A two-helix minibinder against an adenine-specific DNA methyltransferase

A phenylalanine juts from the start of a helix on the target, a site-specific DNA-methyltransferase (adenine-specific) from Pseudomonadota. Beyond it runs a largely hydrophobic helical face, with a loop alongside.

The target sequence is: MGNNKAKLNAFHHRLAQLTFFDPACGCGNFLVIAYRELRQLELAILEKVHKKAQLLEIDTLIKLDVNQCYGIELEEFPAQIAQVALWLTDHQMNQQVSAMFGVYFVRIPLKTSATIVHANALQIDWRNVCPHASFIMAIRLLLAKIFAIYNKMQI

The starting binder, 68 residues long, is: DERRRRAIEAAIKDTKRWLKEFKAAVHAYRRRTRDDDDEDNEIYEELADKIIRQLEEAIRYFEKLLKQ

Predicted complex (target, then binder):
């Protein structure tokens, strides 16, 4: 029990350090799905690790942020859609948290935003989009790996 | 308590700014594609309308929180 909680906590901290990058993100549909799934996974981890009384301070425990999402899109308007859609996803997850725990958890849009670059991905250095990532993995591969690791911890 | 109220007020201000800027982006897109009959334009228009409604709903949600 304690060993499993320690493993889940370490996994949660690693998730908060990841970069989720889509170099052809379109209107952001895949980034949105991935971010929503990861925020739901974070809540599942928090419920397993913390007692009910600790969850009353959920805003100090949430570590995943939409600012972990990065995208490149060739067309201007889809890129603008992707930026706002990711913010709305973050807002909707924060509404869900607020309703579940009876607290107000809000993010200020300008402080917490995804980075969506309107550019040709074949003509720019992807490290200029994601300068602080220790490694960059295609988000589809990364998501599958994350859930495989999590599911293995549940055995 | 007062910190959360200030955060909600900031969220309203920023969401209203997003709404204004996104509406401007939609108007610019419509002007750019006025003579273009690309079927993708209709899809983007529907997404944009949904986003505008959701931004307006977010503003109403925050305003309701302030009045509790």
């Amino acid at each position: 029990m304690g060993n499993n909680k320690a493993k889940l906590n370490a996994f949660h901290h690693r998730l908060a350090q990841l970069t989720f990058f889509d170099p052809a993100c379109g209107c952001g549909n895949f980034l949105v799905i991935a971010y929503r799934e990861l925020r739901q996974l974070e809540l599942a981890i928090l419920e397993k690790v913390h007692k009910k009384a600790q969850l009353l301070e959920i805003d100090t425990l949430i570590k995943l942020d939409v600012n972990q999402c990065y995208g490149i899109e060739l067309e201007e308007f889809p890129a603008q859609i992707a930026q706002v859609a990711l913010w709305l996803t973050d807002h909707q997850m924060n509404q869900q948290v607020s309703a579940m725990f009876g607290v107000y958890f809000v993010r200020i849009p300008l402080k917490t935003s995804a980075t969506i670059v309107h550019a040709n991905a074949l003509q720019i250095d992807w490290r200029n989009v994601c300068p602080h990532a220790s490694f960059i993995m295609a988000i589809r591969l990364l998501l599958a790996k994350i859930f495989a690791i999590y599911n293995k911890m549940q055995i | 308590d007062e910190r959360r109220r200030r955060a909600i007020e900031a969220a309203i201000k920023d969401t209203k700014r997003w709404l204004k800027e996104f509406k401007a982006a939609v108007h610019a897109y419509r002007r750019r594609t006025r003579d273009d009959d690309d079927e993708d334009n209709e899809i983007y228009e529907e997404l944009a309308d949904k986003i505008i409604r959701q931004l307006e709903e977010a503003i109403r949600y925050f305003e309701k929180l302030l009045k509790q």

That phenylalanine is target F77. The target helix continues through I81, V84, W87, L88 and H91, and the loop runs from Y104 to L110. Both binder helices lie against this surface. All structures and changes in binding here are computed predictions, with nothing measured at the bench. Each design is compared with the incumbent, the best so far.

The first design is A25→L/Y29→I, in the binder's first helix. A25 only grazes target F77 and Q80, while Y29 rests against F77. Predicted affinity falls sharply, and the binder has no reliable placement. Losing a ring-to-ring contact could be responsible, as could crowding by the leucine.

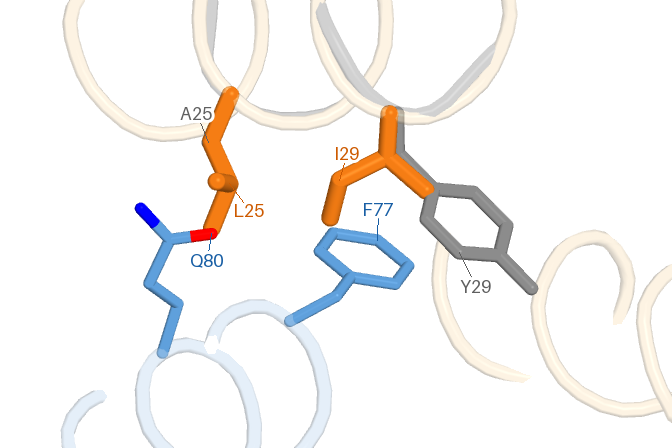
A25→L/Y29→I overlaid on the earlier pose near target F77 and Q80, with old side chains gray, new ones orange and target residues blue. These views use one predicted model apiece and draw its polar contacts as dashes; the text follows the consensus of the predictions, so the two can differ.

Y29→V/A58→M replaces the same tyrosine, along with a second-helix alanine that sits against target W87 and H91. The pair is expected to hurt badly. No trustworthy pose emerges; valine may be too short to cover F77, or methionine too long for the alanine's space.

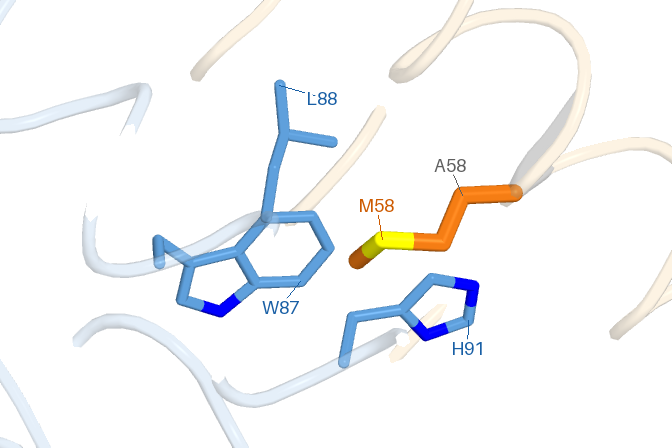
A58→M overlaid on the earlier pose, with target W87, L88 and H91.

In R17→M/V26→N, the original arginine just brushes target L110 and the valine touches F77. Predicted affinity rises, and this becomes the incumbent. M17 now packs against L110, plausibly a better partner for methionine than for a charged side chain, and N26 stays on F77. Binder A25, L47 and F62 gain contacts with target F77, I81 and W87 respectively, while binder Y44 leaves target C27. Both substitutions carry forward, their contributions unresolved.

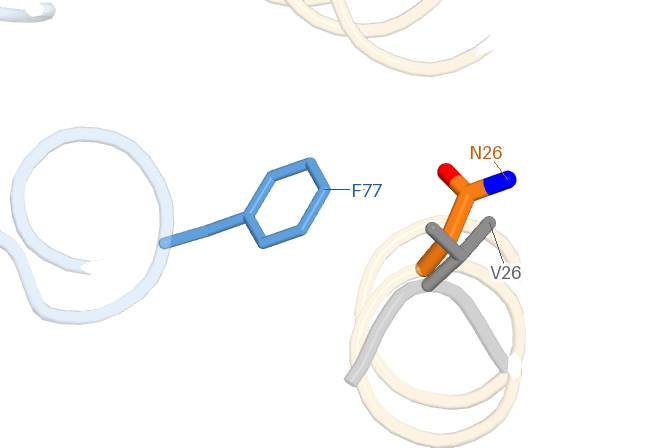
V26→N beside target F77.

F22→I/Y44→I exchanges two binder aromatics for branched aliphatics. F22 lies across target F77, I81 and V84, and Y44 covers F77, P78 and I81. Predicted affinity falls steeply. I22 reaches only Q80 and V84, and I44 only F77. Binder L47 also loses target I81, so the smaller side chains probably leave this patch poorly covered.

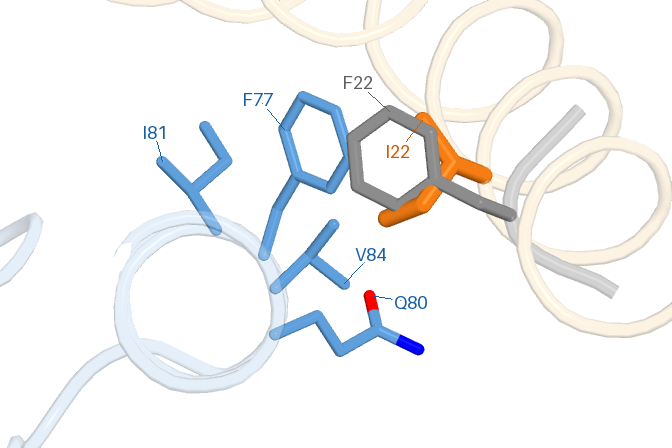
F22→I among target F77, Q80, I81 and V84.

F22→Y/L65→I adds a hydroxyl to the ring on that patch and changes the leucine touching target Y104. This is expected to hurt considerably. I65 still meets Y104, while Y22 keeps F77 and V84 but gives up I81, and binder A25 slips off F77. The hydroxyl may sit poorly in such a nonpolar spot, though the isoleucine could also contribute.

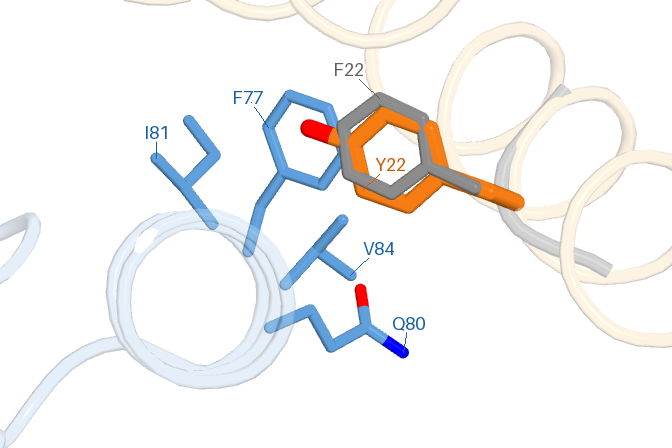
F22→Y with target F77, Q80, I81 and V84.

D14→E/M17→K faces the target loop, where the aspartate contacts I108, P109 and L110 and the methionine contacts L110. Predicted affinity is essentially unchanged, and the incumbent stays. E14 retains only P109 and K17 finds no lasting partner, but binder E21 forms a salt bridge with target K111. That pairing may offset the lost packing, or the packing may matter little.

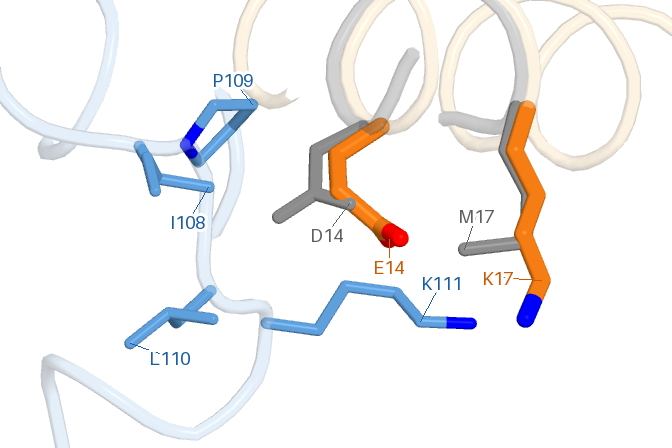
D14→E/M17→K along target I108, P109, L110 and K111.

D14→Y/L55→E alters the same loop-facing aspartate and a leucine nestled among target V84, W87 and L88. A large fall in predicted affinity follows, with no dependable pose. I suspect the glutamate, since burying a carboxylate among hydrocarbons is costly, but the tyrosine's effect cannot be separated.

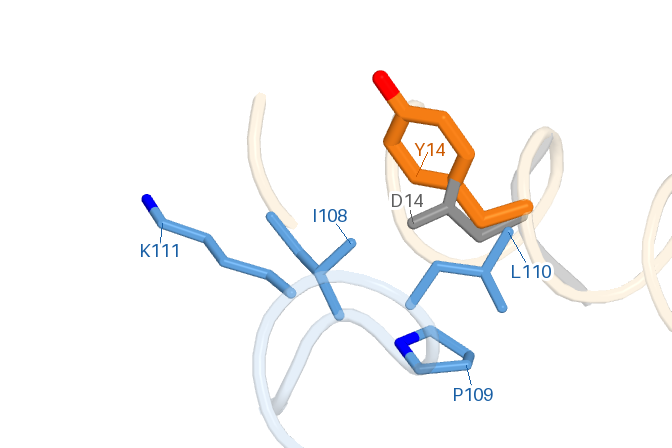
D14→Y overlaid on the earlier pose, beside target I108, P109, L110 and K111.

Next is F22→M/L47→P. F22 spans target F77, I81 and V84, while L47 touches C27 and I81. Together they are expected to hurt severely. M22 keeps the phenylalanine's partners, but P47 makes no stable contact, and binder Y44 and I51 both lose target I81. Proline lacks a backbone amide hydrogen and may distort the second helix here.

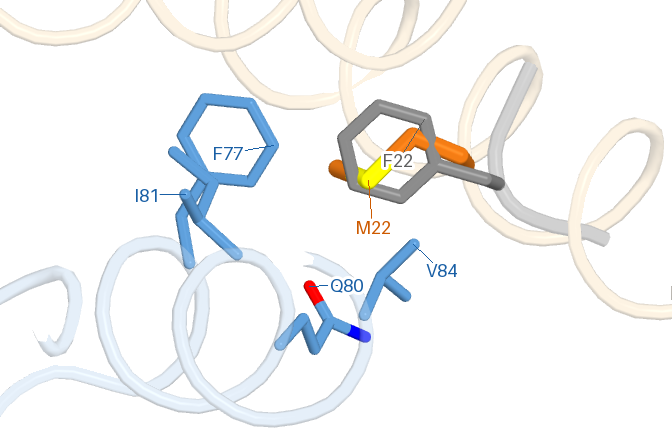
F22→M against target F77, Q80, I81 and V84.

F22→W/L47→M puts a larger ring and a flexible chain at those same positions around target I81. Predicted affinity falls a long way. M47 preserves the leucine's contacts and W22 even adds target Q80, yet binder A25 and N26 both lose F77. The indole may be wedging the first helix away from that ring.

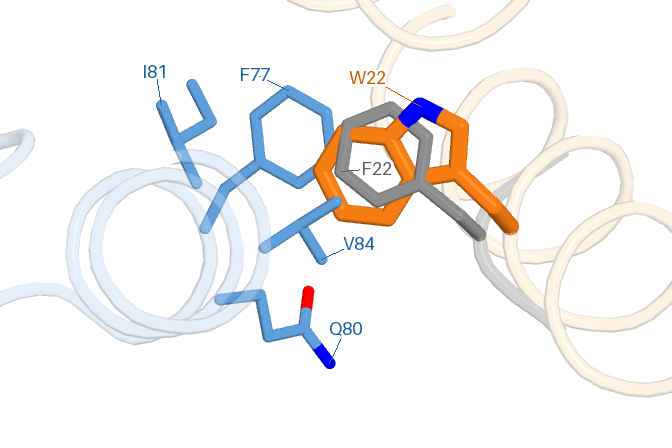
F22→W with target F77, Q80, I81 and V84.

R4→Y/F22→M combines methionine at 22, on the F77 patch, with replacement of the arginine lying against target Y104. The combination is expected to hurt greatly. Y4 still touches Y104, but M22 now holds only V84. Methionine seems an unreliable stand-in for the flat, rigid phenyl ring, although losing the arginine may also cost something.

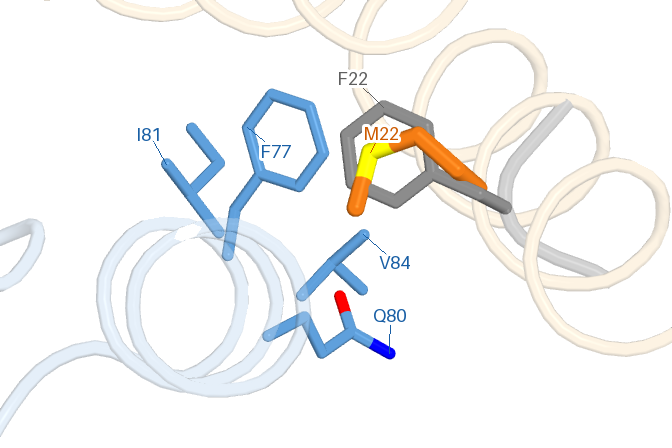
F22→M near target F77, Q80, I81 and V84.

D14→E/L55→E lengthens the acid beside the target loop and replaces the leucine on target V84, W87 and L88. Predicted affinity falls heavily, leaving the binder's position uncertain. Because D14→E was tolerated alongside M17→K, the charge at 55 is the likelier cause.

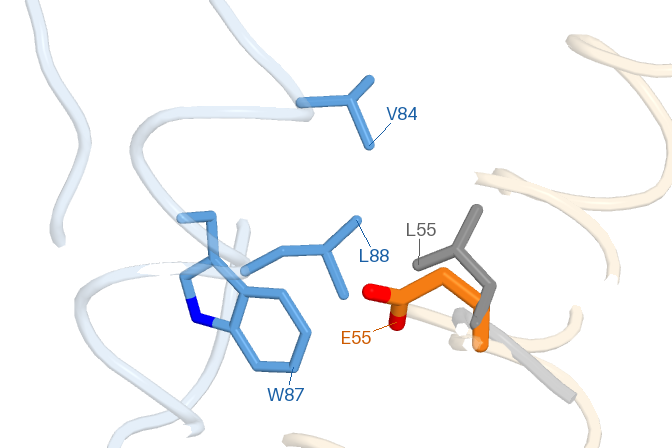
L55→E overlaid on the earlier pose, among target V84, W87 and L88.

A48→R/L55→M changes that leucine along with an alanine lying against target F77. These substitutions are expected to hurt a great deal, and no convincing complex is modelled. Arginine probably brings too much bulk and charge to the ring, though methionine may also fit less well than leucine.

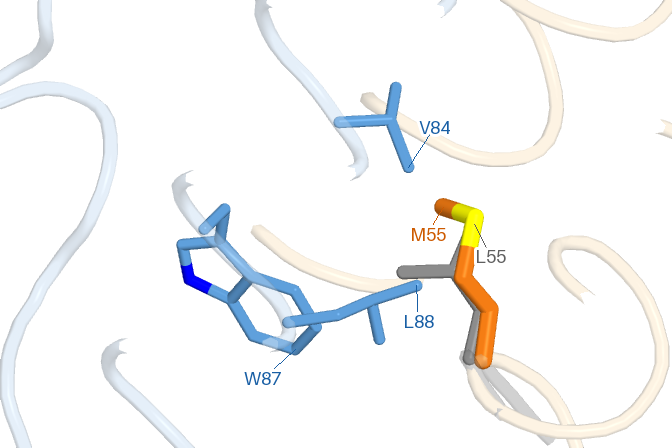
L55→M with target V84, W87 and L88.

Q54→I/A58→L makes the second helix more hydrophobic, where Q54 touches target L88 and A58 meets W87 and H91. Predicted affinity falls far below the incumbent's, with no reliable pose to inspect. This echoes the design containing A58→M and suggests limited room at 58, although neither design isolates that position.

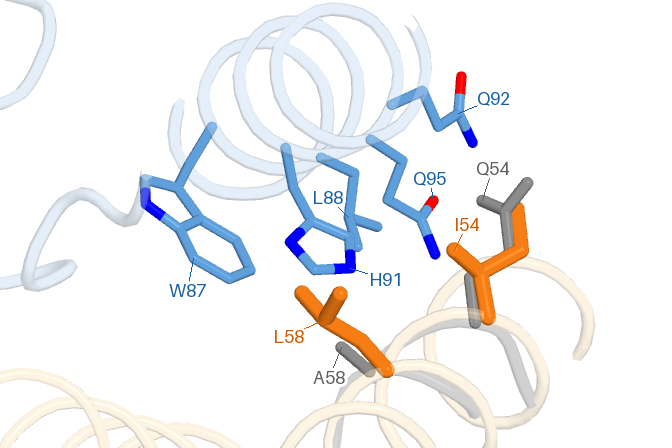
Q54→I/A58→L overlaid on the earlier pose, facing target W87, L88, H91, Q92 and Q95.

In W18→M/Y29→F, the tryptophan bridges target Q83, V84 and W87 on the helix and P109 and L110 on the loop, while the tyrosine rests on F77. Predicted affinity holds about level, so neither substitution is kept. M18 retains V84, W87 and P109, apparently enough of the hydrophobic contact. F29 stays on F77, suggesting that the hydroxyl at 29 is dispensable.

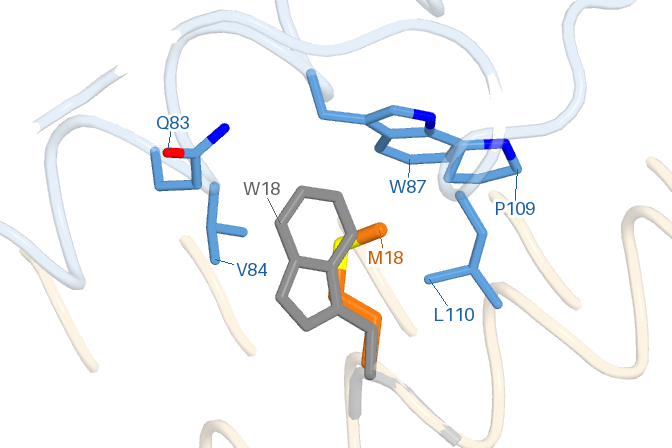
W18→M among target Q83, V84, W87, P109 and L110.

A25→E/Y61→F replaces an alanine on target F77 and removes the hydroxyl from a tyrosine on H91 and Q95. The design is expected to hurt binding substantially. F61 keeps both partners and E25 touches F77 and Q80, so the contacts offer no clear explanation. An acid beside the F77 ring is one possibility, the missing hydroxyl another.

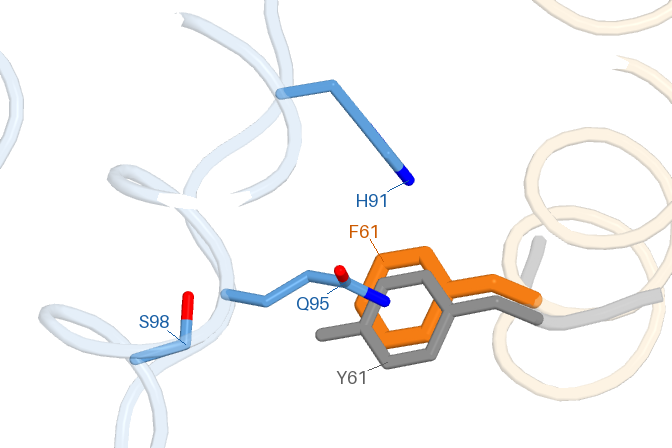
Y61→F beside target H91, Q95 and S98.

A7→H/L65→P sits near the binder's two ends. A7 makes only glancing contact with target V106 and I108, and L65 leans on Y104. The pair is expected to help and gives a new incumbent. H7 hydrogen-bonds to the V106 backbone and packs against I108, while P65 keeps Y104. Binder I8, A11 and Y44 pick up target Y104, I108 and C27 respectively. Histidine plausibly anchors the loop, and proline may be tolerated so near the helix end, but neither can be credited alone.

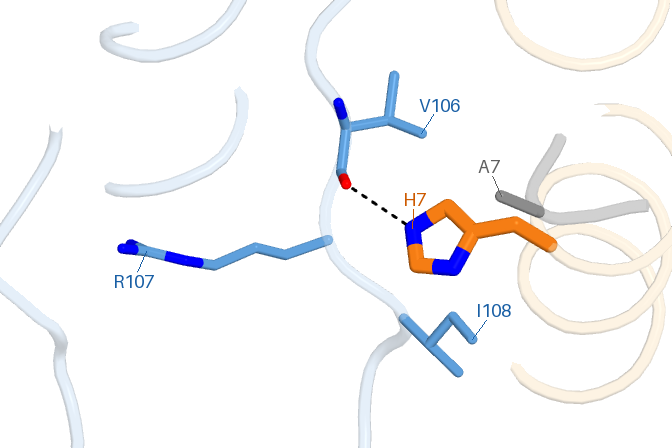
A7→H alongside target V106, R107 and I108.

Y61→P/F62→W changes neighboring aromatics. In the new incumbent, Y61 contacts target H91, Q95 and Y104, with a backbone hydrogen bond to Y104, and F62 contacts W87, H91 and V106. Predicted affinity falls drastically, and the pose becomes uncertain. Proline removes a ring and may break the helix, while tryptophan may overfill the space between the target's helix and loop.

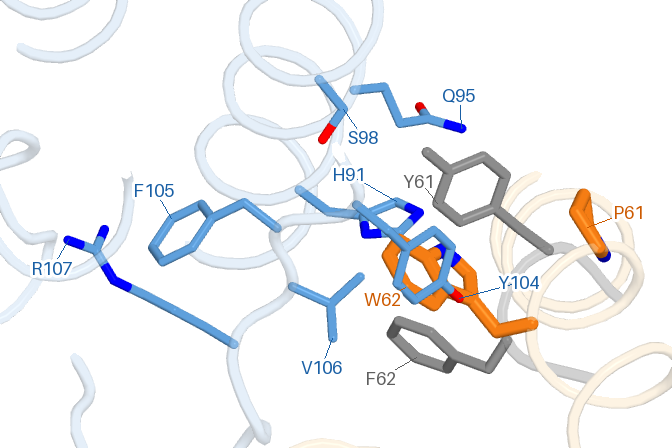
Y61→P/F62→W overlaid on the earlier pose, near target H91, Q95, Y104 and V106.

Y29→R/A48→D introduces charges at two binder positions that touch target F77. It is expected to hurt markedly, and yields no credible placement. Arginine can stack on an aromatic ring, but the cost of stripping water from these charges probably outweighs any such benefit.

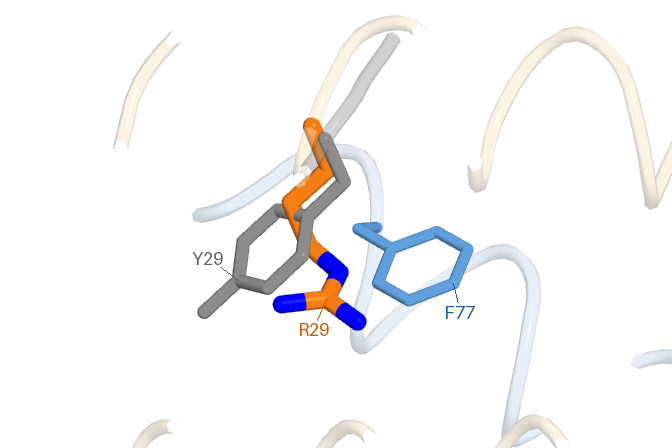
Y29→R overlaid on the earlier pose, beside target F77.

The best design overall carries A7→H/R17→M/V26→N/L65→P. Its predicted affinity is far above that of the starting binder, and its interface is modelled with confidence.

Its sequence is: DERRRRHIEAAIKDTKMWLKEFKAANHAYRRRTRDDDDEDNEIYEELADKIIRQLEEAIRYFEKPLKQ

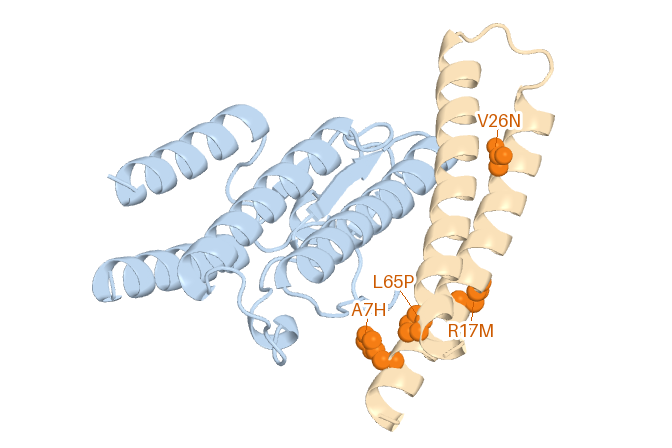
The whole final complex, with the target pale blue, the binder pale orange and side chains that differ from the start as orange spheres.

The predictions favor close, mostly nonpolar packing along the target helix, though paired substitutions make every single-position preference an inference. Around target F77 and I81, they favor binder F22, Y44 and L47, small residues at 25 and 48, and an aromatic ring at 29, with asparagine accommodated at 26. Every design replacing F22 fares far worse, whether the newcomer is smaller or larger. Over target V84, W87, L88 and H91, they favor leucine at binder position 55 and alanine at 58, with Y61 and F62 retained.

Toward the target loop there is more latitude. Binder position 18 accepts tryptophan or methionine, and 14 and 17 tolerate some change. Histidine at 7, reaching the backbone of target V106, is favored in company with proline at 65. The predictions argue against charges next to target F77 or at binder position 55, extra bulk at the closely packed alanines, and proline deeper within the second helix.